Biochemist: A tyrosine on a loop of the target, a RidA family protein from Pseudomonadota, meets both CDR1 and CDR3 of our starting nanobody.

Target: MYTAQIPIDENGDVVAGGIEAQTRQTLDNLKHTLECANVGMDSVLQVMIYVTDRDYLKTVNQVYAEYFEAPYPNRAALVIAGLAREEMLVELVVYAAVP

Starting nanobody: QVQLVESGGGLVQAGGSLRLSCAVSGRTFRAFSMGWFRQAPGKEREFVAGIASSDGRTYVADSAKGRFTISRDNAKNSVYLQMDSLKPEDTALYYCAALLFGDFYYISDKDEYDYWGQGTQVTVSS

The predicted pose of the binder on its target:
Amino acid sequence: MYTAQIPIDENGDVVAGGIEAQTRQTLDNLKHTLECANVGMDSVLQVMIYVTDRDYLKTVNQVYAEYFEAPYPNRAALVIAGLAREEMLVELVVYAAVP
Amino acid sequence: QVQLVESGGGLVQAGGSLRLSCAVSGRTFRAFSMGWFRQAPGKEREFVAGIASSDGRTYVADSAKGRFTISRDNAKNSVYLQMDSLKPEDTALYYCAALLFGDFYYISDKDEYDYWGQGTQVTVSS
Repeated sequence: MYTAQIPIDENGDVVAGGIEAQTRQTLDNLKHTLECANVGMDSVLQVMIYVTDRDYLKTVNQVYAEYFEAPYPNRAALVIAGLAREEMLVELVVYAAVP
Repeated sequence: QVQLVESGGGLVQAGGSLRLSCAVSGRTFRAFSMGWFRQAPGKEREFVAGIASSDGRTYVADSAKGRFTISRDNAKNSVYLQMDSLKPEDTALYYCAALLFGDFYYISDKDEYDYWGQGTQVTVSS
């Protein structure tokens, strides 16, 4: 299973509250997507982390740690010039194992 | 919350040995790269040794190379600094520090670390 997760609410709007709120919403969206596929966060094999500013990585890591337990998925974190929506500060691209 | 508590400091004769311990609370220990730093009076805090979260690679500062060994025990959520052949110049307050999901290449950079302990004093008499 391959999925891209972005920091949008149920109305499709990018959430307010900066990098912490956007990271939390993105991870909640991931959790929901995995639940719809009848798997949990422990099915995640790899996470690609895209942020628009290097200074966001500390906050992303702290929120991320709330959603995973060891053994952790393979990770890569990249600082990029921008995302598809100007308001987006973070995006996760995730590979998960499904039956 | 994440808390780091150092222990094992004390007074020791030159040429002696000490083993410092750092107990880390919370569920995220295995995500931490860990470092030991030290600060002598009137000096800046300096890197001593570090150990990576991912593969357990270690890096020891030149001043301590061959004398100090860092290790970790994931079952006990603990990090250790074995200090051998101690010199009066090793006298300092020793700090444990944690770097969450950090890149090993930043392991010696004190400004990259997320959490710090209170320190344990090491005094080496001549």

Structural biologist: That is target Tyr72, beside a helix carrying Lys58, Asn61 and Ala65. Numbering runs sequentially along each chain, without an antibody scheme. All structures and binding effects here are predicted, not measured. Each variant modifies the reference, the best nanobody so far.

Biochemist: Is binding preserved, improved or reduced following R27H+R30N+A31F+F101S?

Structural biologist: Greatly reduced, by prediction, with no reliable pose. In the reference, CDR1's Arg27 hydrogen-bonds to the target backbone at Ala65 and Phe68, while Arg30 and Ala31 rest on target Ala70 and Tyr72, respectively. CDR3's Phe101 lies against target Asn61, Tyr64, Ala65, Tyr72 and Arg75. Serine probably cannot cover that patch, but any of the four could be responsible.

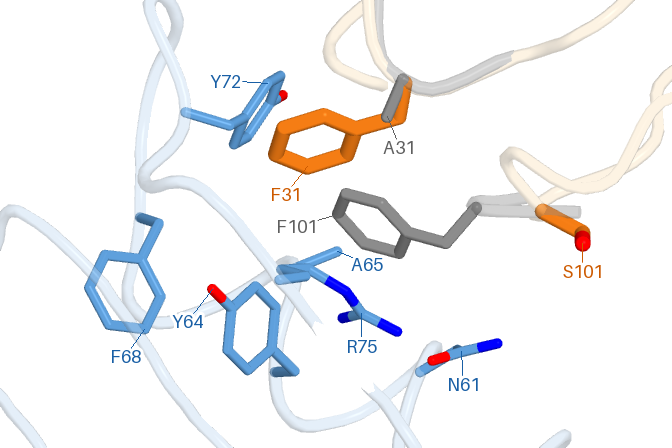
F101S and A31F laid onto the reference pose near target Asn61, Tyr64 and Tyr72, with old side chains gray, new ones orange and target residues blue. The close-ups each come from a single predicted structure, whose polar contacts are dashed; some don't hold up in repeat predictions, and the text doesn't count them.

Biochemist: Briefly, how does Y115L change binding?

Structural biologist: It sharply erodes predicted binding, leaving no dependable pose. Tyr115 in CDR3 only grazes target Gln62, so contacts don't explain this. Its ring may support the loop.

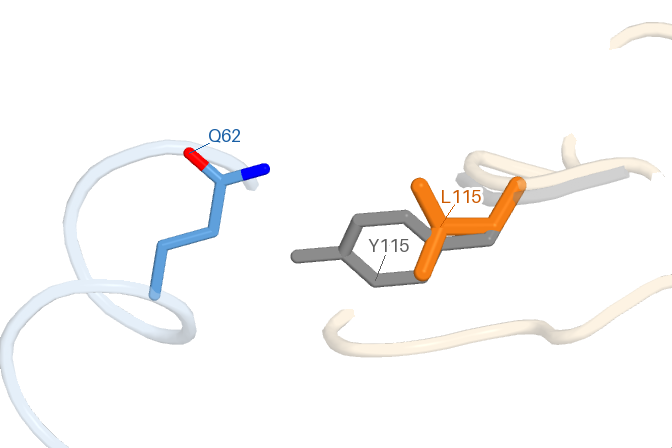
Y115L laid onto the reference pose beside target Gln62.

Biochemist: Is binding lower or higher after R30K+A31S?

Structural biologist: Much lower in the model, which finds no convincing placement. Lysine keeps the charge but may fit target Ala70 less well, and serine adds polarity against target Tyr72. Either could matter.

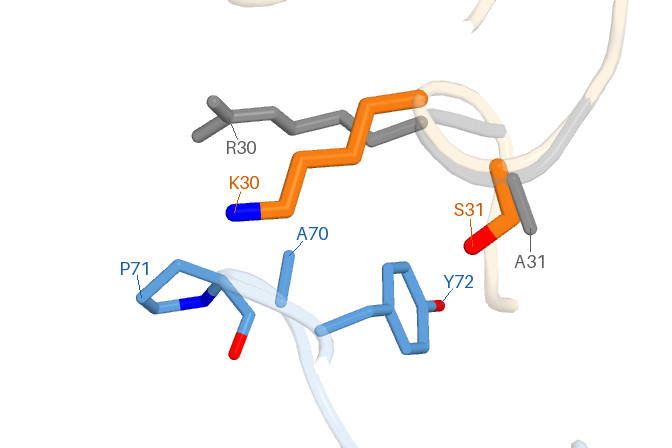
R30K and A31S laid onto the reference pose near target Ala70, Pro71 and Tyr72.

Biochemist: With T28L, should we expect the binder to improve?

Structural biologist: Yes, improvement is expected, and this becomes the reference. Thr28 in CDR1 only brushes target Ala65 and Tyr72. Leucine settles against Ala65, plausibly because its longer nonpolar chain reaches that methyl group. Binder Tyr115 also gains a hydrogen bond to target Gln62.

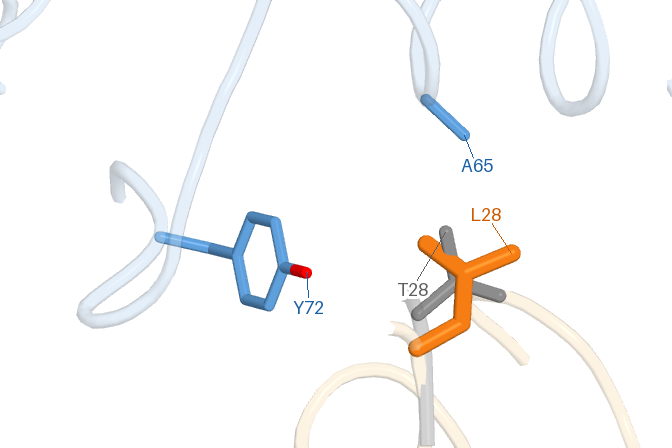
T28L beside target Ala65 and Tyr72.

Biochemist: Does R30Q+L99V+F101W+Y105E preserve, improve or reduce binding?

Structural biologist: It improves predicted binding, and all four carry forward. Gln30 keeps target Ala70 and adds Tyr72. Trp101 meets the same residues as phenylalanine, with a broader ring. In CDR3, position 99 still skims target Lys58 and position 105 still lacks a steady partner, while Tyr115 loses its hydrogen bond. This variant cannot apportion the credit.

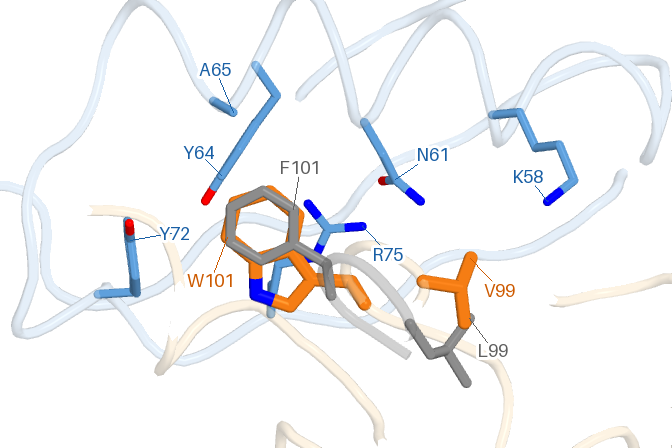
F101W and L99V near target Lys58, Asn61, Tyr64 and Tyr72.

Biochemist: What does R27Y+V99I+L100I+W101P do to binding?

Structural biologist: It severely erodes computed binding, and no trustworthy pose emerges. Tyrosine cannot keep the salt bridge that Arg27 now makes with target Glu69. Proline removes the large ring and constrains the backbone beside Leu100, whose own backbone hydrogen-bonds to target Asn61. These are suspects only.

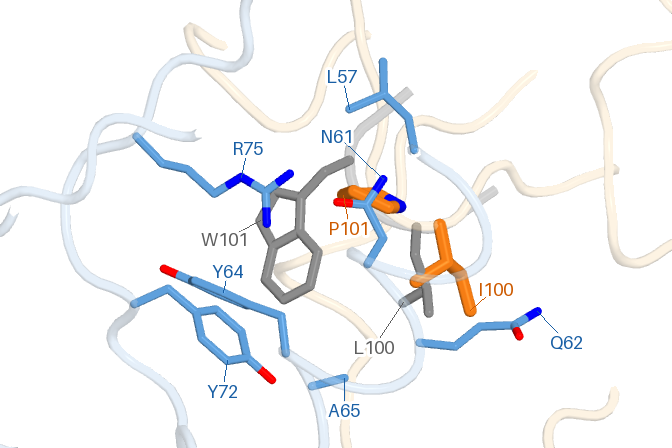
W101P and L100I laid onto the reference pose near target Asn61, Gln62 and Tyr72.

Biochemist: And after L100I alone, lower or higher?

Structural biologist: Lower, by prediction. Isoleucine keeps the backbone hydrogen bond and the packing against target Asn61 and Gln62, and binder Trp101 even adds a backbone hydrogen bond to Asn61. Contacts don't explain the decline; branching near the backbone may fit less comfortably.

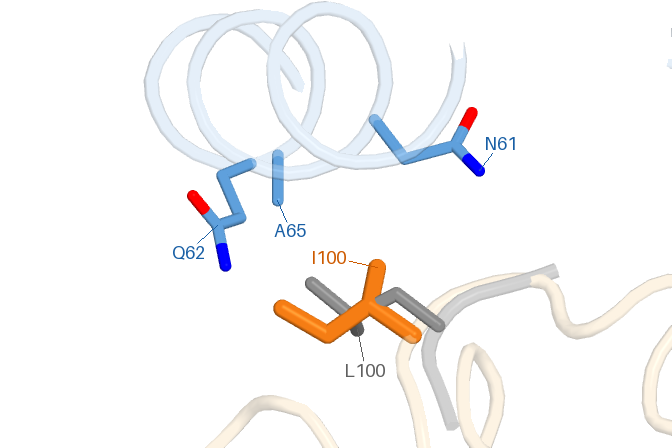
L100I beside target Asn61, Gln62 and Ala65.

Biochemist: Should we expect improvement from V99Y+W101N+E112Q+D114E?

Structural biologist: No, expect a steep decline, without a credible pose. In the reference's CDR3, Glu112 pairs with target Arg54 and Asp114 with target Lys58. The variant neutralizes one acid, lengthens the other, enlarges position 99 and removes the tryptophan ring, so the cause is unresolved.

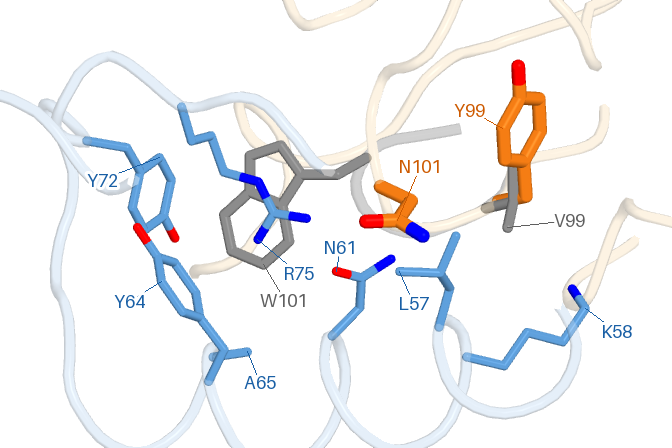
W101N and V99Y laid onto the reference pose near target Lys58, Asn61 and Tyr72.

Biochemist: Is binding preserved, improved or reduced with Q30G+A52L+W101F+K110P?

Structural biologist: Reduced, the model says. Gly30 gives up target Ala70 and scarcely reaches Tyr72, and Phe101 loses target Ala65. Positions 52 in CDR2 and 110 in CDR3 have no steady partners before or after, so thinner packing is a plausible cause.

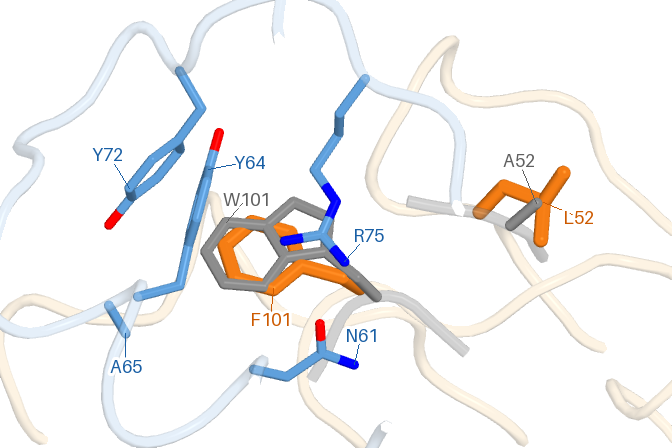
W101F and A52L near target Asn61, Ala65 and Tyr72.

Biochemist: How does W101I affect binding?

Structural biologist: It strongly erodes predicted binding. Isoleucine loses target Tyr72, the pose shifts, and binder Arg27 loses its hydrogen bonds and salt bridge. New contacts, including a salt bridge from binder Asp103 to target Arg75, don't compensate. Being hydrophobic is apparently insufficient without a broad ring.

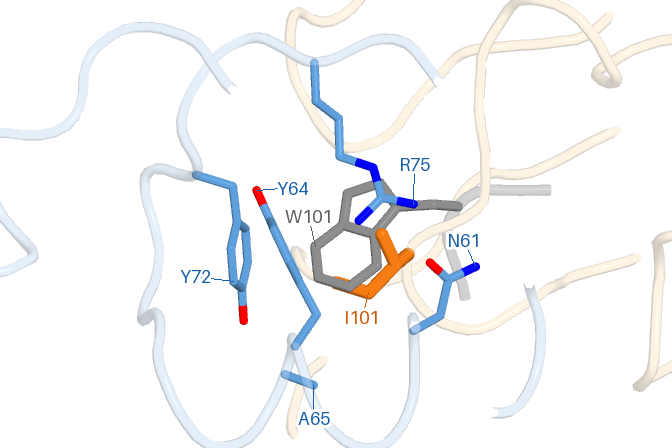
W101I among target Asn61, Tyr64, Tyr72 and Arg75.

Biochemist: Is binding lower or higher after E112Y?

Structural biologist: Computed binding is lower. The backbone hydrogen bond to target Lys58 survives, but neutral tyrosine cannot keep the salt bridge to target Arg54, and binder Tyr106 stops resting on that arginine. Negative charge seems useful here.

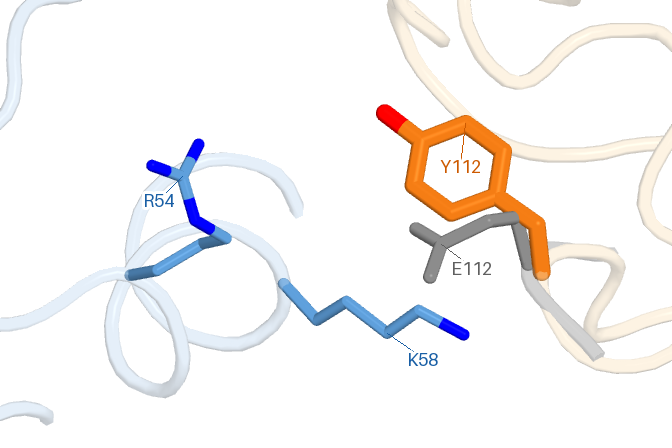
E112Y beside target Arg54 and Lys58.

Biochemist: If we introduced L28N+Q30G+L100Y+W101F, would the binder improve?

Structural biologist: No, a large decline is expected. Asn28 hydrogen-bonds to target Tyr72 and the backbone of Ala65 and Phe68, but binder Arg27 loses those backbone partners and its salt bridge. Tyr100 reaches target Ala65 yet loses the hydrogen bond to Asn61. Gly30 sheds packing, while Phe101 keeps its neighbors. The new bonds apparently don't repay the losses.

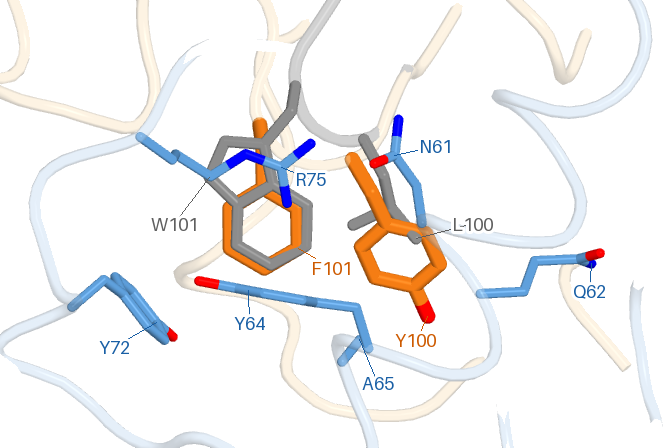
W101F and L100Y near target Asn61, Gln62, Ala65 and Tyr72.

Biochemist: Is binding preserved, improved or reduced following G102L+D103E?

Structural biologist: Improved, by prediction, making this the reference. Neither CDR3 position had a steady partner. Now Leu102 grazes target Arg54 and Glu103 forms a salt bridge with it, though binder Asp114 loses its packing against target Lys58. Glutamate's extra reach is a plausible explanation, but leucine may also shape the loop.

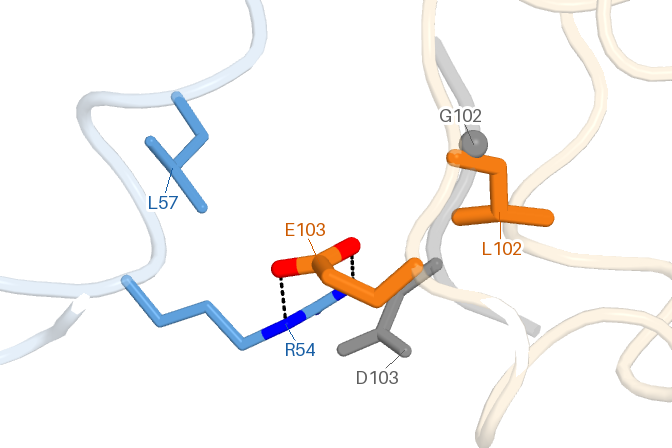
D103E and G102L near target Arg54 and Leu57.

Biochemist: How does Q30S+W101F change binding?

Structural biologist: It greatly erodes modelled binding. Ser30 trades packing against target Ala70 and Tyr72 for a hydrogen bond to Tyr72, while Phe101 keeps the same partners. Binder Arg27 loses its hydrogen bonds and Glu103 its salt bridge, suggesting effects across both loops.

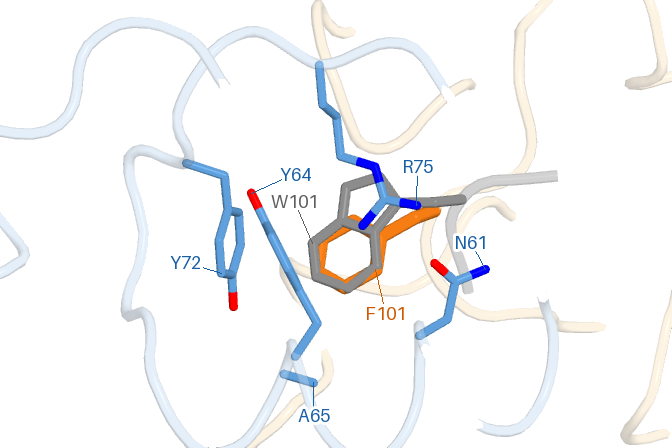
W101F among target Asn61, Tyr64, Ala65 and Tyr72.

Biochemist: Lower or higher after Q30L+L100T+L102Q+Y106Q?

Structural biologist: Far lower, as predicted binding goes. Leu30 retains glutamine's contacts, and Thr100 adds a hydrogen bond to target Asn61 but loses Gln62. Gln102 leaves target Arg54, Gln106 hardly reaches it, and binder Glu103 and Glu112 both lose their salt bridges to it. Dismantling that cluster may be the main cost.

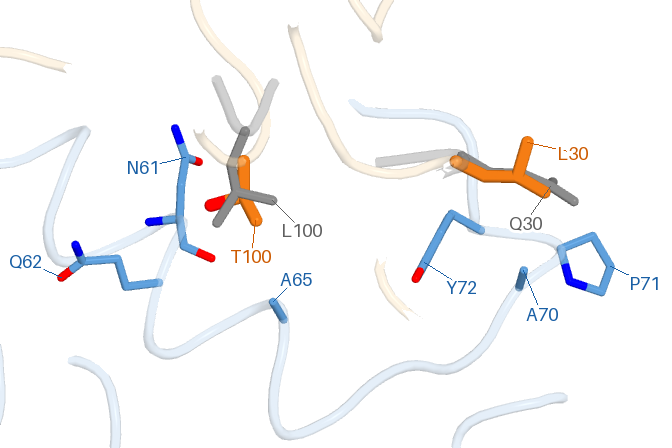
L100T and Q30L near target Asn61, Gln62, Ala70 and Tyr72.

Biochemist: Should we expect R27P+L100H+E103S+E112S to improve the binder?

Structural biologist: No, expect a severe decline, with no believable pose. The side chains forming salt bridges to target Glu69 and Arg54 all go, and polar histidine replaces leucine against the target helix. Their separate costs are unknown.

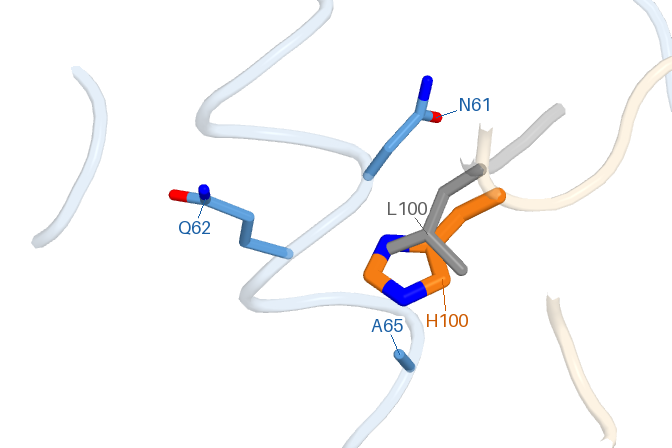
L100H beside target Asn61, Gln62 and Ala65.

Biochemist: Does Q30S+S54I+W101F+E103D preserve, improve or reduce binding?

Structural biologist: It reduces predicted binding greatly, and the pose shifts. Binder Ile54 in CDR2 gains packing against target Arg75, Ser30 again hydrogen-bonds to target Tyr72, and Phe101 keeps its partners. But the shorter Asp103 loses target Arg54, as does binder Tyr106, and Arg27's hydrogen bonds vanish. The added packing seems a poor exchange.

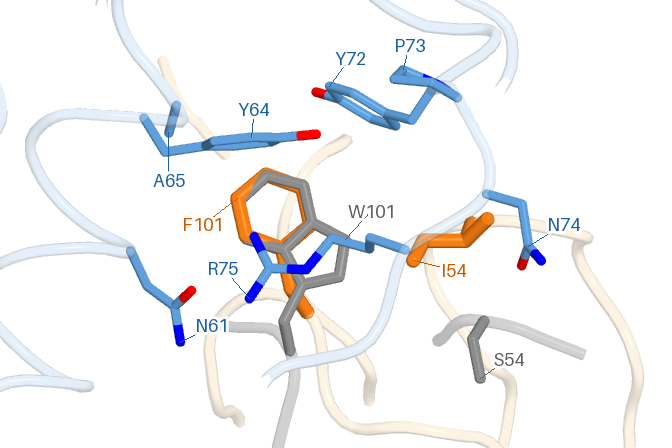
W101F and S54I near target Tyr64, Tyr72 and Arg75.

Biochemist: What does W101F do by itself?

Structural biologist: It erodes predicted binding, although phenylalanine touches the same target residues and binder Tyr106 gains a hydrogen bond to target Arg54. Tryptophan presumably covers the patch more fully. The decline is smaller than with Q30S+W101F, suggesting that serine added its own cost.

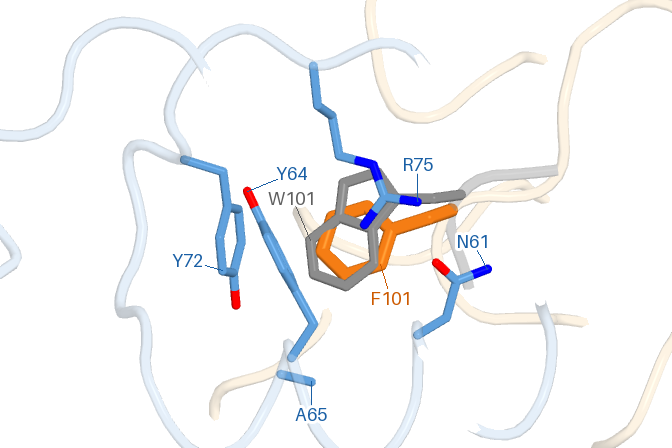
W101F against target Asn61, Tyr64, Tyr72 and Arg75.

Biochemist: Is binding lower or higher after R27S+L28G?

Structural biologist: Lower in the model. Ser27 has no steady contact, forfeiting arginine's backbone hydrogen bonds and its salt bridge to target Glu69. Leu28 only skims target Ala65 and Tyr72 in this reference, and glycine still skims Tyr72. Arginine's loss looks the likelier cause, though it isn't isolated.

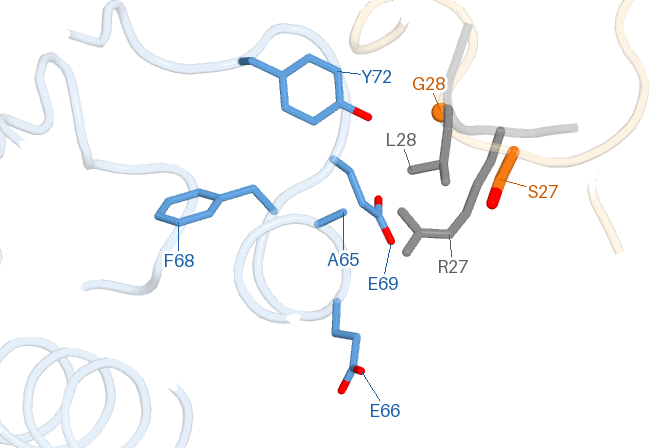
R27S and L28G near target Ala65, Phe68, Glu69 and Tyr72.

Biochemist: Which design is best overall?

Structural biologist: The one carrying T28L+R30Q+L99V+F101W+G102L+D103E+Y105E. Its predicted binding is far better than the start's, and its interface is confidently modelled.

Final nanobody: QVQLVESGGGLVQAGGSLRLSCAVSGRLFQAFSMGWFRQAPGKEREFVAGIASSDGRTYVADSAKGRFTISRDNAKNSVYLQMDSLKPEDTALYYCAAVLWLEFEYISDKDEYDYWGQGTQVTVSS

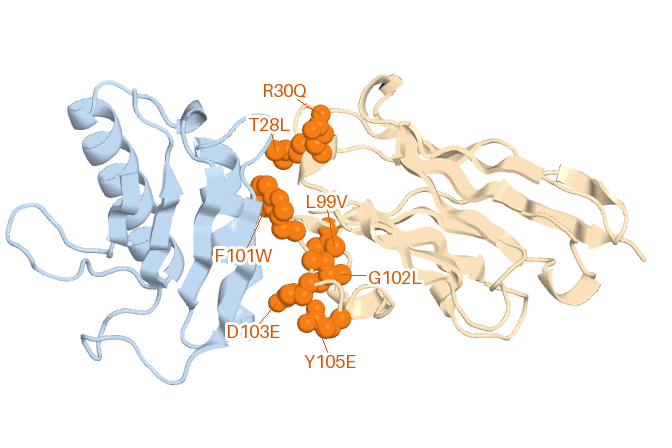
The whole final complex, with the target pale blue, the binder pale orange and side chains that differ from the start as orange spheres.

Biochemist: What does this target want from a binder?

Structural biologist: The predictions favor a broad aromatic at binder position 101, preferably tryptophan, spanning target Asn61, Tyr64, Ala65, Tyr72 and Arg75. Beside it, Leu100 packs against the helix and hydrogen-bonds to Asn61 through its backbone.

In CDR1, they favor Arg27 for the target's backbone and Glu69, leucine over threonine at 28, and Gln30 and Ala31 against target Tyr72. Facing the target's basic residues, they favor acids: Glu103 and Glu112, supported by Tyr106, for Arg54, and Asp114 for Lys58.

They disfavor shrinking position 101, isoleucine at 100, neutralizing Glu112, swapping Tyr115 for leucine, and gaining new contacts at the expense of those around binder Arg27 or target Arg54.